Target, a DUF4183 domain-containing protein from Peribacillus: MPKRVVAYEFYAVANGCQRVFVEEDGITDIEKQVIPDPAKVSYMNLFINGVLQPHDNYTVEAGKLTLNTVDAPITGTPIILQTIII

Starting antibody Fv, numbered sequentially along its heavy (HC) and light (LC) chains: VH: EVQLVESGGGLVQPGGSLRLSCAASEFDIDEYMMSWVRQAPGKGLEWVSVISFDGSIKYADSVKGRFTISRDSSKNTLYLQMNSLRAEDTAVYYCARSRLNPGFGYWGQGTLVTVSS VL: DIQMTQPPSPLFASVGDRVTITCRASQSIFNFLAWYQQKPGKAPKLLIYKASSLRSGVPSRFSGSGSETEFTLTISSLQPDDFATYYCQQALSAEATFGQGTKVEIK

Folding the sequences together gives this model.
């Protein structure tokens, strides 16, 4: 039997400098932008320019996403954190 | 209310140095992007430098290698160290606060820097 | 760098006029465009962000439109308090850039 899956997104556009993102940084004109506590979700995916990131490349805390890479994403790059609750 | 107060402007000879300060109140500068924006007399606005709340820094090409942005969290104060000053650096210097992509919501009153013989 | 271009200053207008100021970006900035009002001896004041979002406390006669590379600030009925210089600014890059400014002067 299929299980119910709930998905949330946090969507931001990179400015070429910032590597730490909070919920206020998300695009608000589509829907509520949420960065949940990782202890309360089943799985997280981070996409930078549509490319799935290894977990070593980022850290999530409730309300905060930190990119652990050397360089910030280039200006205009979509940043999407998807969280999944099964 | 959010306030930004710049100080440290003055008259300096070409090749000289000045340090500008921007004292912030009613918010923590470590939680925002903080920028210096300047305006030469009778001219438009020119962005100078930014320090993001994560400590990442960018400079305008016209000031790279001569200017250094920094902050002191214990004093809630933003700084601009200006070295090797030139006549074209003459301007009112504003500090300004932003977040990702919304523009500069809060500005100080500005401090005048004049570079002249 | 992303270059921002505004029409030549000054723009002459009378109280009650509909005033339109344009701004062009050298590349797409999506909707990350801010408009500022500045009066002599004062710091700029943010009017509009994300191309069309009116900042709290700004009169409703101000509106913004556009996306990508072409943007417009509109004042629906010019008031005496609106004679000022208006700047656009791309807010996509952390390395902000401003238009040259458009001064609105009394006709």
């Amino acid at each position: 039997m299929p299980k119910r899956v709930v998905a949330y997104e946090f969507y931001a556009v990179a400015n070429g400098c910032q590597r730490v993102f909070v919920e206020e940084d998300g695009i608000t004109d589509i829907e509520k932008q949420v960065i949940p506590d990782p202890a309360k979700v089943s799985y997280m995916n981070l996409f930078i320019n549509g490319v799935l990131q290894p977990h070593d490349n980022y850290t999530v805390e409730a309300g905060k996403l930190t990119l652990n890479t050397v360089d910030a994403p280039i200006t205009g790059t979509p940043i999407i954190l998807q969280t999944i609750i099964i | 209310e959010v306030q930004l107060v710049e100080s440290g402007g003055g008259l300096v000879q070409p090749g000289g140095s000045l340090r500008l300060s921007c004292a912030a109140s009613e918010f923590d500068i470590d939680e925002y992007m903080m920028s210096w924006v300047r305006q030469a007399p009778g001219k438009g606005l020119e962005w100078v430098s930014v320090i993001s709340f994560d400590g990442s820094i960018k400079y305008a090409d016209s000031v790279k290698g001569r200017f250094t942005i920094s902050r002191d969290s214990s004093k809630n104060t933003l700084y601009l160290q200006m070295n090797s000053l030139r006549a074209e650096d003459t301007a009112v210097y504003y500090c300004a606060r932003s977040r990702l992509n919304p523009g500069f919501g809060y500005w100080g009153q500005g401090t005048l820097v004049t570079v002249s013989s | 760098d992303i270059q921002m271009t505004q029409p030549p200053s000054p723009l002459f207008a009378s109280v009650g006029d509909r005033v339109t100021i344009t701004c062009r970006a050298s590349q797409s900035i999506f909707n990350f465009l801010a408009w500022y009002q500045q009066k002599p001896g004062k710091a700029p004041k943010l009017l509009i962000y994300k191309a069309s979002s009116l900042r709290s406390g700004v009169p409703s006669r101000f509106s913004g439109s556009g996306s990508e590379t072409e943007f417009t600030l509109t004042i629906s009925s010019l008031q005496p308090d609106d004679f000022a210089t208006y700047y656009c600014q791309q807010a996509l890059s952390a390395e902000a850039t401003f238009g040259q400014g458009t001064k609105v002067e009394i006709k």

All structures and effects on binding reported here come from computation, not from experiment.

## Round 1: HC Leu100

HC Leu100 to Arg replaces a CDR-H3 side chain resting against target Asn15, Phe21 and Asp25. The variant ranks lower. Arginine reaches target Val22 and Asp25 but leaves Asn15 and Phe21, and HC Arg99 loses its salt bridge to Asp25. This partly aromatic patch probably suits leucine better than a second positive charge.

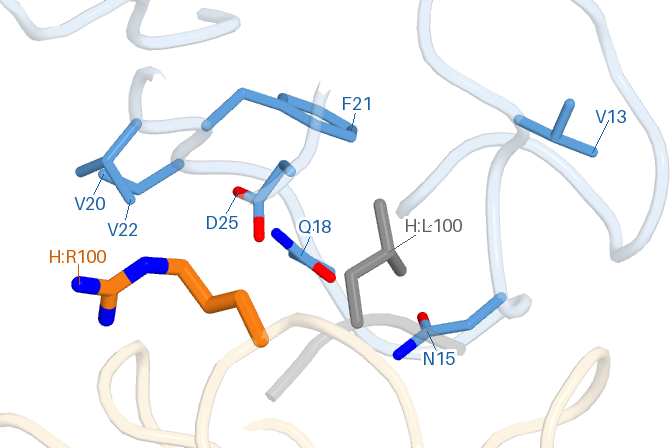
HC Leu100 to Arg near target Asn15, Phe21, Val22 and Asp25, with the old side chain gray, the new one orange and target residues blue. The close-ups each come from a single predicted structure, whose polar contacts are dashed; the discussion ignores those that don't recur across predictions.

## Round 2: HC Phe53

In CDR-H2, HC Phe53 to Leu alters a contact with target Gln18 and Val20. Predicted affinity rises, and this design becomes the parent. Leucine keeps both partners, while HC Ser52 gains contact with target Cys17. The smaller hydrophobe may let the loop settle closer.

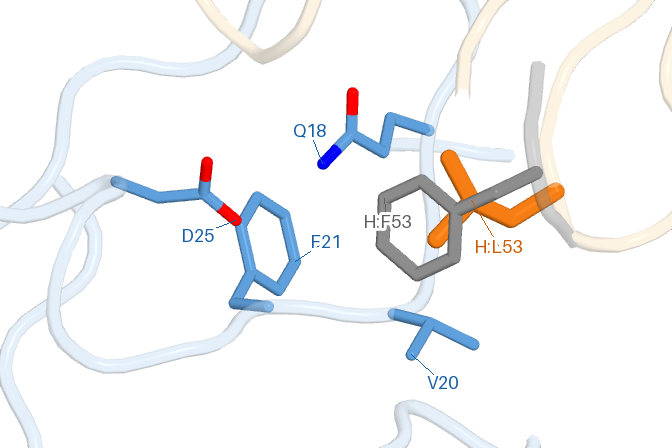
HC Phe53 to Leu beside target Gln18 and Val20.

## Round 3: HC Asp54, Ser56 and Leu100

This round combines HC Asp54 to Lys, HC Ser56 to Asp and HC Leu100 to Tyr. Asp54 forms a salt bridge with target Arg19, Ser56 hydrogen-bonds to Arg19 and touches Cys17, and Leu100 meets Asn15, Gln18, Phe21 and Asp25.

Predicted binding is weaker. The salt bridge moves to HC Asp56 and HC Tyr100 adds a hydrogen bond to the target Val13 backbone, but contacts fall away at HC Leu53, HC Lys58 and LC Phe32. Lysine beside target Arg19 may be repulsive, though no substitution is isolated.

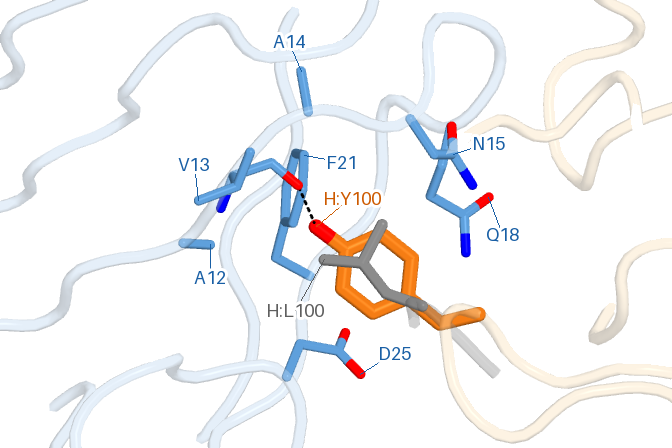
HC Leu100 to Tyr among target Val13, Asn15, Gln18, Phe21 and Asp25.

## Round 4: HC Leu53, HC Asp54 and LC Ser93

HC Leu53 to Phe and HC Asp54 to Ser accompany LC Ser93 to Asn. The old residues respectively touch target Gln18 and Val20, pair with Arg19, and graze Asn15 and Thr75. The design ranks far lower, with no reliable placement on the target. Undoing round 2 and removing a salt bridge may both contribute.

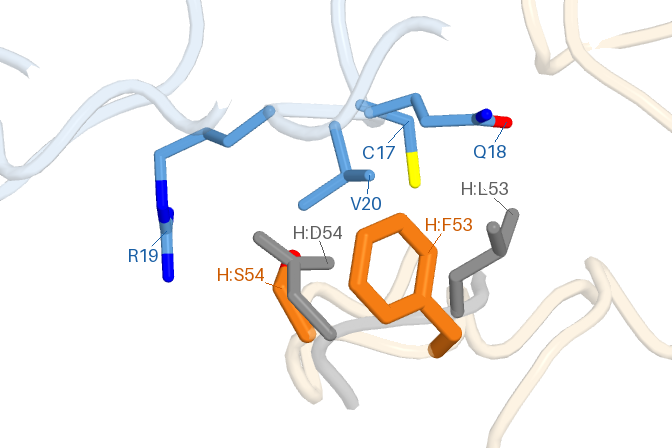
HC Leu53 to Phe and HC Asp54 to Ser near target Gln18, Arg19 and Val20.

## Round 5: HC Ser52

HC Ser52 to Lys changes a residue that lies against target Cys17 and hydrogen-bonds to its backbone. Predicted affinity falls sharply. The complex cannot be modelled with confidence, plausibly because a long, charged side chain has no room so near the target loop.

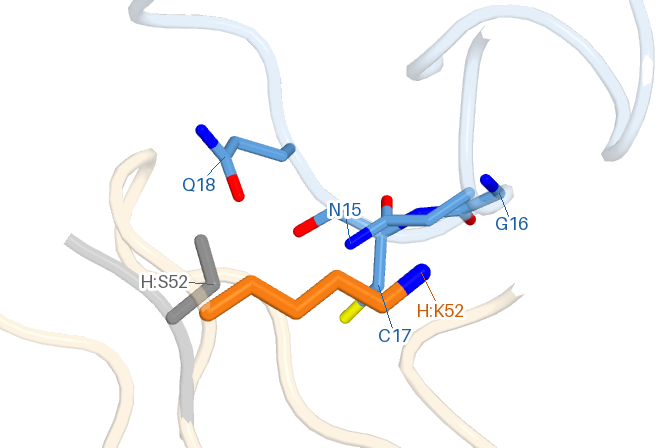
HC Ser52 to Lys, overlaid on the parent's pose, near target Cys17 and Gln18.

## Round 6: HC Met33

HC Met33 to Arg affects a CDR-H1 residue that only brushes target Asn15, Cys17 and Gln18. The variant is predicted to bind far worse, and its position on the target is uncertain. Arginine may be too large here, with no acidic partner among those neighbours.

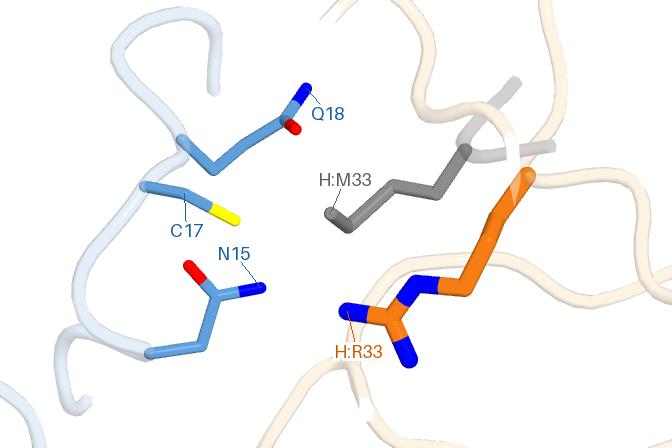
HC Met33 to Arg near target Asn15, Cys17 and Gln18.

## Round 7: LC Ser93

LC Ser93 to Asn now comes alone, at a CDR-L3 position just within reach of target Asn15 and Thr75. It ranks lower. Asparagine leans on Thr75, but LC Ala94 loses its packing against Asn15, suggesting an unfavorable shift of the loop.

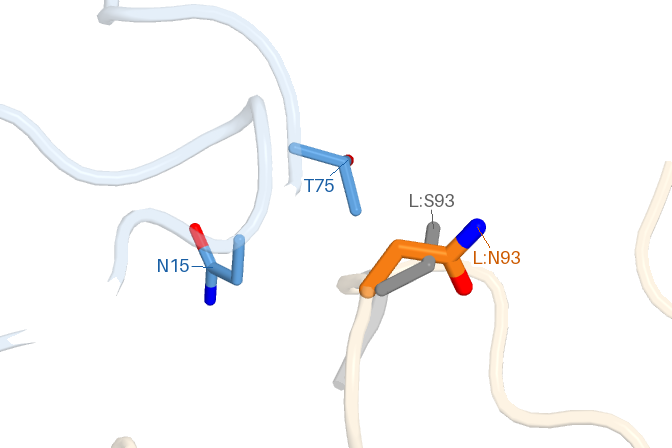
LC Ser93 to Asn near target Asn15 and Thr75.

## Round 8: LC Leu92

LC Leu92 to Phe enlarges a side chain in contact with target Thr75. Predicted affinity is essentially unchanged, so the parent stays. The ring also reaches target Gly76, so there seems to be spare room but little to gain from filling it.

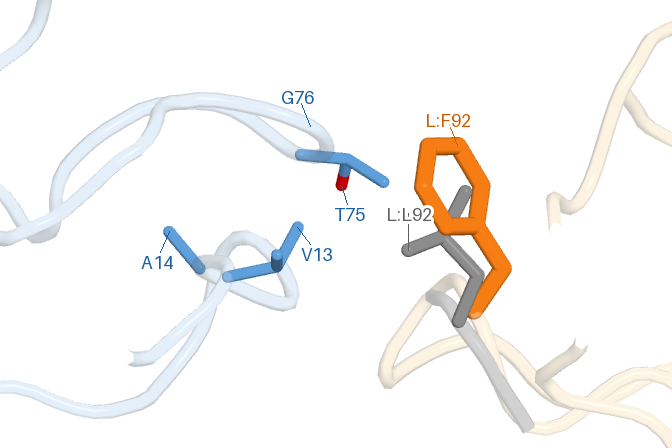
LC Leu92 to Phe beside target Thr75 and Gly76.

## Round 9: HC Lys58

HC Lys58 to Phe swaps a residue lying against target Cys17. Predicted binding is much weaker. Phenylalanine touches both Gly16 and Cys17, while HC Ser52 loses its packing against Cys17. A rigid ring may displace a loop that flexible lysine accommodates.

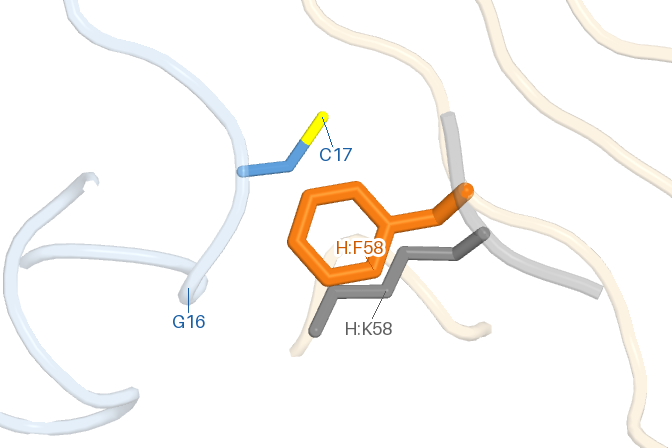
HC Lys58 to Phe beside target Gly16 and Cys17.

## Round 10: HC Arg99

HC Arg99 to Ala shortens the salt-bridge partner of target Asp25. Predicted affinity drops steeply. Alanine scarcely reaches Asp25, HC Leu53 and HC Leu100 lose target Gln18, and HC Ser52 loses packing with Cys17. Arginine's reach and charge near the acidic Glu24 and Asp25 probably help seat both loops.

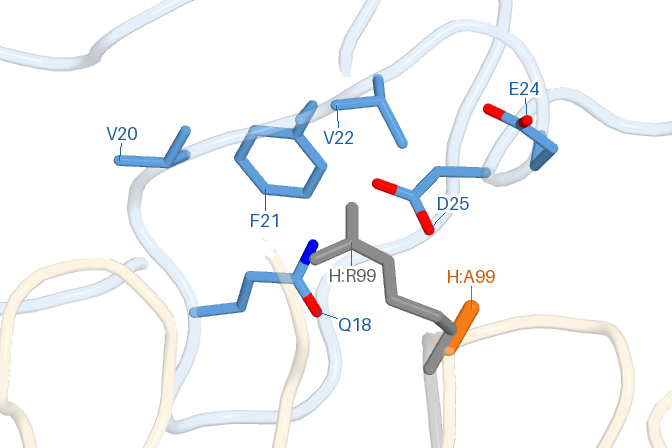
HC Arg99 to Ala near target Glu24 and Asp25.

## Round 11: HC Met33

HC Met33 to Asn revisits the loose contact with target Asn15, Cys17 and Gln18. This variant is predicted to bind better and becomes the parent. Asparagine hydrogen-bonds to Gln18, and HC Asp54 gains packing with target Val20. A short, neutral amide seems to match this polar spot better than methionine or arginine.

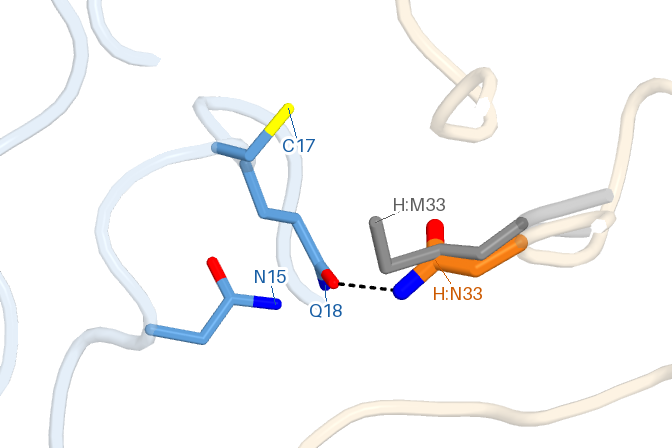
HC Met33 to Asn near target Asn15, Cys17 and Gln18.

## Round 12: HC Leu53, LC Phe32 and LC Ser93

The substitutions are HC Leu53 to Val, LC Phe32 to Tyr and LC Ser93 to Asp. In the parent, Leu53 meets target Gln18 and Val20, Phe32 meets Val13 and Ile27, and Ser93 skims Asn15 and Thr75.

The ranking hardly moves, and none is kept. Valine retains both contacts, tyrosine loses Ile27, and aspartate hydrogen-bonds to Thr75. HC Asn101 and LC Lys50 gain hydrogen bonds, while HC Ser52 loses its bond to target Cys17. Gains and losses may cancel.

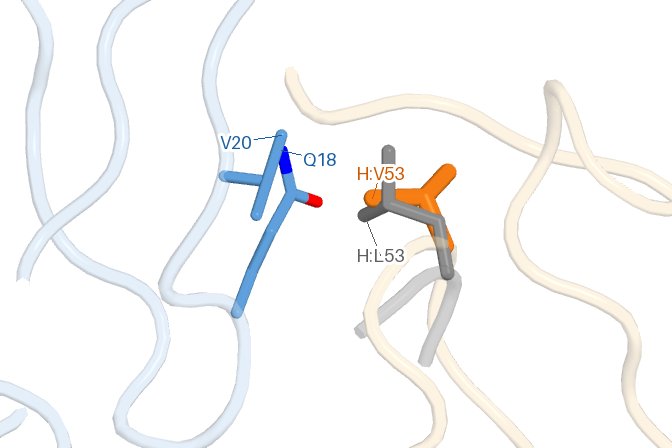
HC Leu53 to Val beside target Gln18 and Val20.

## Round 13: HC Val50

HC Val50 to Trp adds bulk where valine only grazes target Cys17. The design ranks much lower. Tryptophan contacts Cys17 and Gln18, but the hydrogen bond to the Cys17 backbone passes from HC Ser52 to HC Ser56, and contacts with target Arg19 are lost. The indole probably pushes CDR-H2 out of position.

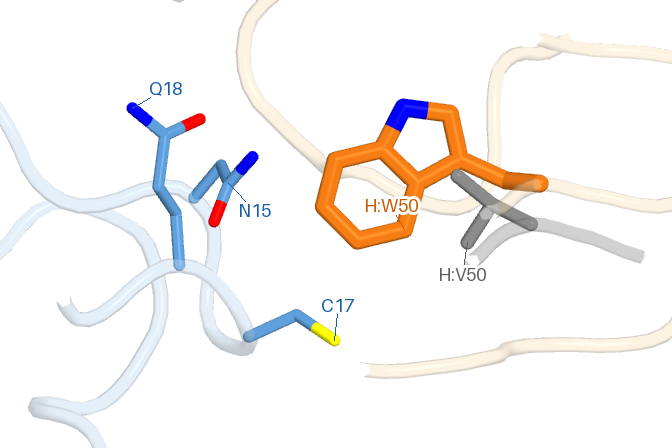
HC Val50 to Trp near target Cys17 and Gln18.

## Round 14: HC Asp54

HC Asp54 to Asn neutralizes a residue that forms a salt bridge with target Arg19 and hydrogen-bonds to the backbone of Arg19 and Val20. Predicted affinity falls. Asparagine keeps the Arg19 backbone bond and touches Gln18, but loses the salt bridge and the Val20 bond. Because the shapes are so similar, the charge is probably what matters.

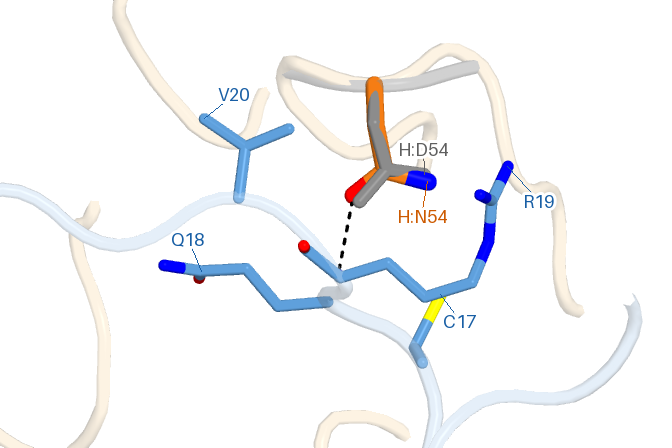
HC Asp54 to Asn beside target Gln18, Arg19 and Val20.

## Round 15: HC Ser52, LC Phe30 and LC Ala94

HC Ser52 to Gly comes with LC Phe30 to Glu and LC Ala94 to Pro. Ser52 hydrogen-bonds to the target Cys17 backbone, Phe30 brushes Val13 and Gly76, and Ala94 shares a backbone hydrogen bond with Asn15.

Predicted binding is far weaker, and no dependable pose emerges. Glycine lacks serine's hydroxyl and proline lacks a backbone NH, so two hydrogen bonds may be at risk, but the effects cannot be separated.

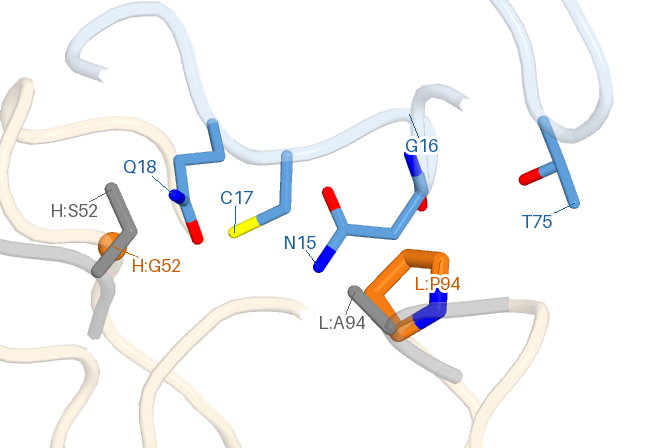
LC Ala94 to Pro and HC Ser52 to Gly near target Asn15 and Cys17.

## Round 16: HC Ser56, HC Pro102 and LC Phe30

This round joins HC Ser56 to Gly, HC Pro102 to Ser and LC Phe30 to Gln. Ser56 touches target Cys17 and hydrogen-bonds to Arg19, Pro102 has no lasting target contact, and Phe30 skims Val13 and Gly76.

The design ranks higher, and all three are carried forward. LC Gln30 rests against Val13, HC Gly56 hardly reaches Cys17, and HC Ser102 stays clear. HC Asp54 gains contact with target Gln18, HC Arg99 trades its Asp25 salt bridge for contact with Glu24, and HC Ser52 loses its Cys17 bond. These contacts do not readily explain the gain, and no single substitution can be credited.

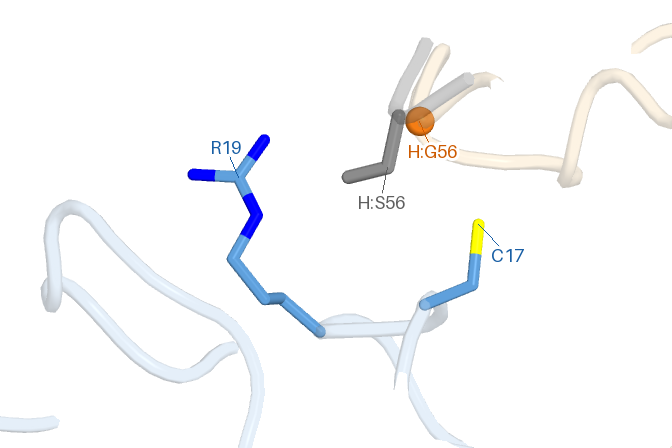
HC Ser56 to Gly near target Cys17 and Arg19.

## Round 17: HC Ile57, HC Arg99 and LC Gln30

HC Ile57 to Pro, HC Arg99 to Tyr and LC Gln30 to Glu change residues that respectively graze target Cys17, touch Glu24 and touch Val13. The variant is predicted to bind much worse, with no trustworthy model of the complex. Losing arginine is a plausible cause given round 10, although proline could distort CDR-H2 and glutamate may suit Val13 poorly.

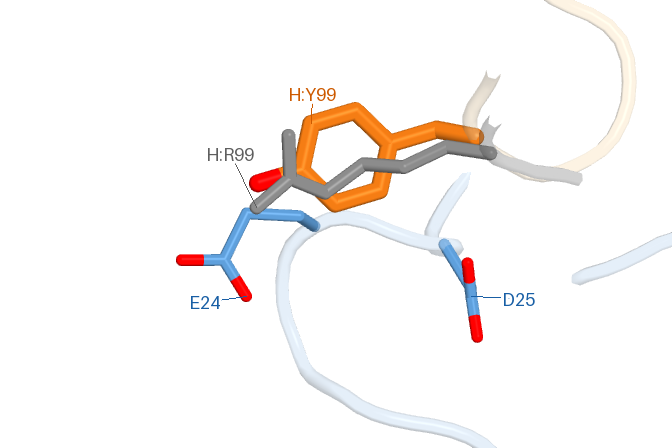
HC Arg99 to Tyr near target Glu24 and Asp25.

## Round 18: HC Ser52, HC Gly56 and LC Ala94

HC Ser52 to Tyr, HC Gly56 to His and LC Ala94 to Leu enlarge three small residues. Ser52 touches target Gln18, Gly56 brushes Cys17, and Ala94 shares its backbone hydrogen bond with Asn15.

Predicted affinity falls a long way. Tyrosine hydrogen-bonds to Asn15, histidine makes little contact, and leucine keeps the backbone bond while shifting toward Cys17. HC Leu53 and HC Asp54 lose target Gln18, and Asp54 loses its bond to the Arg19 backbone. The combined bulk probably pries CDR-H2 away.

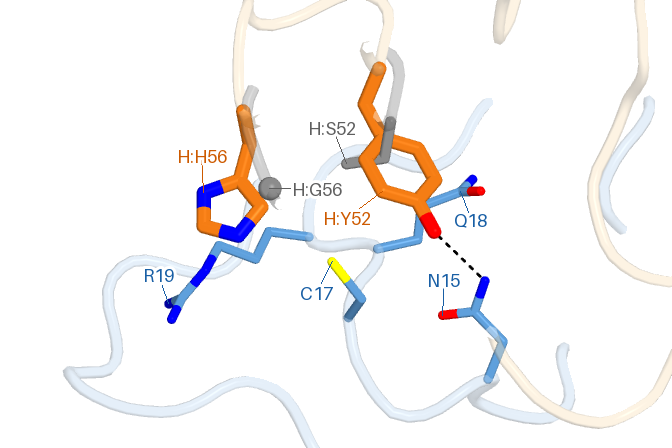
HC Ser52 to Tyr and HC Gly56 to His near target Asn15, Cys17, Gln18 and Arg19.

## What the predictions favor

The best design, from round 16, ranks far higher than the start and has a confidently modelled interface. It carries HC Met33 to Asn, HC Phe53 to Leu, HC Ser56 to Gly, HC Pro102 to Ser and LC Phe30 to Gln.

Final sequence: VH: EVQLVESGGGLVQPGGSLRLSCAASEFDIDEYNMSWVRQAPGKGLEWVSVISLDGGIKYADSVKGRFTISRDSSKNTLYLQMNSLRAEDTAVYYCARSRLNSGFGYWGQGTLVTVSS VL: DIQMTQPPSPLFASVGDRVTITCRASQSIQNFLAWYQQKPGKAPKLLIYKASSLRSGVPSRFSGSGSETEFTLTISSLQPDDFATYYCQQALSAEATFGQGTKVEIK

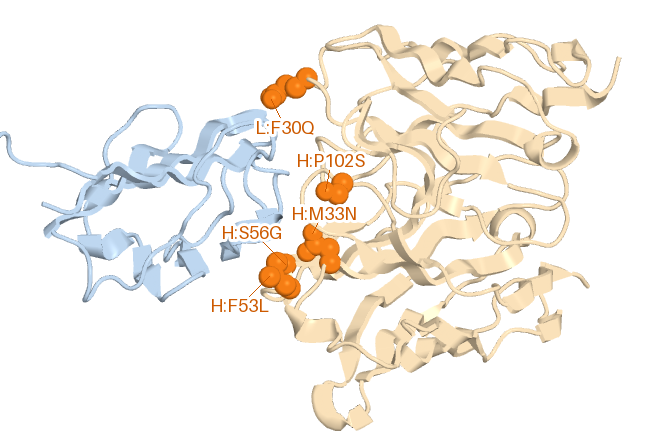
The final complex, with the target pale blue, the binder pale orange and side chains that differ from the start as orange spheres.

The predictions favor a close fit around target Asn15 to Val20. That means a short amide at HC 33 for Gln18, a modest aliphatic residue at HC 53 for Gln18 and Val20, and aspartate at HC 54 for Arg19. Small residues suit HC 50 and HC 52, and lysine beats phenylalanine at HC 58.

CDR-H3 does best with arginine at HC 99, facing target Glu24 and Asp25, and leucine at HC 100 against Phe21. LC Ala94 holds target Asn15 through its backbone, LC Gln30 and LC Phe32 cover Val13, and LC 92 accepts leucine or phenylalanine beside Thr75.

The main things to avoid are added bulk or positive charge around target Cys17 and Gln18, and loss of the charge at HC 54 or HC 99. Extra contacts are rarely predicted to help when they dislodge their neighbours.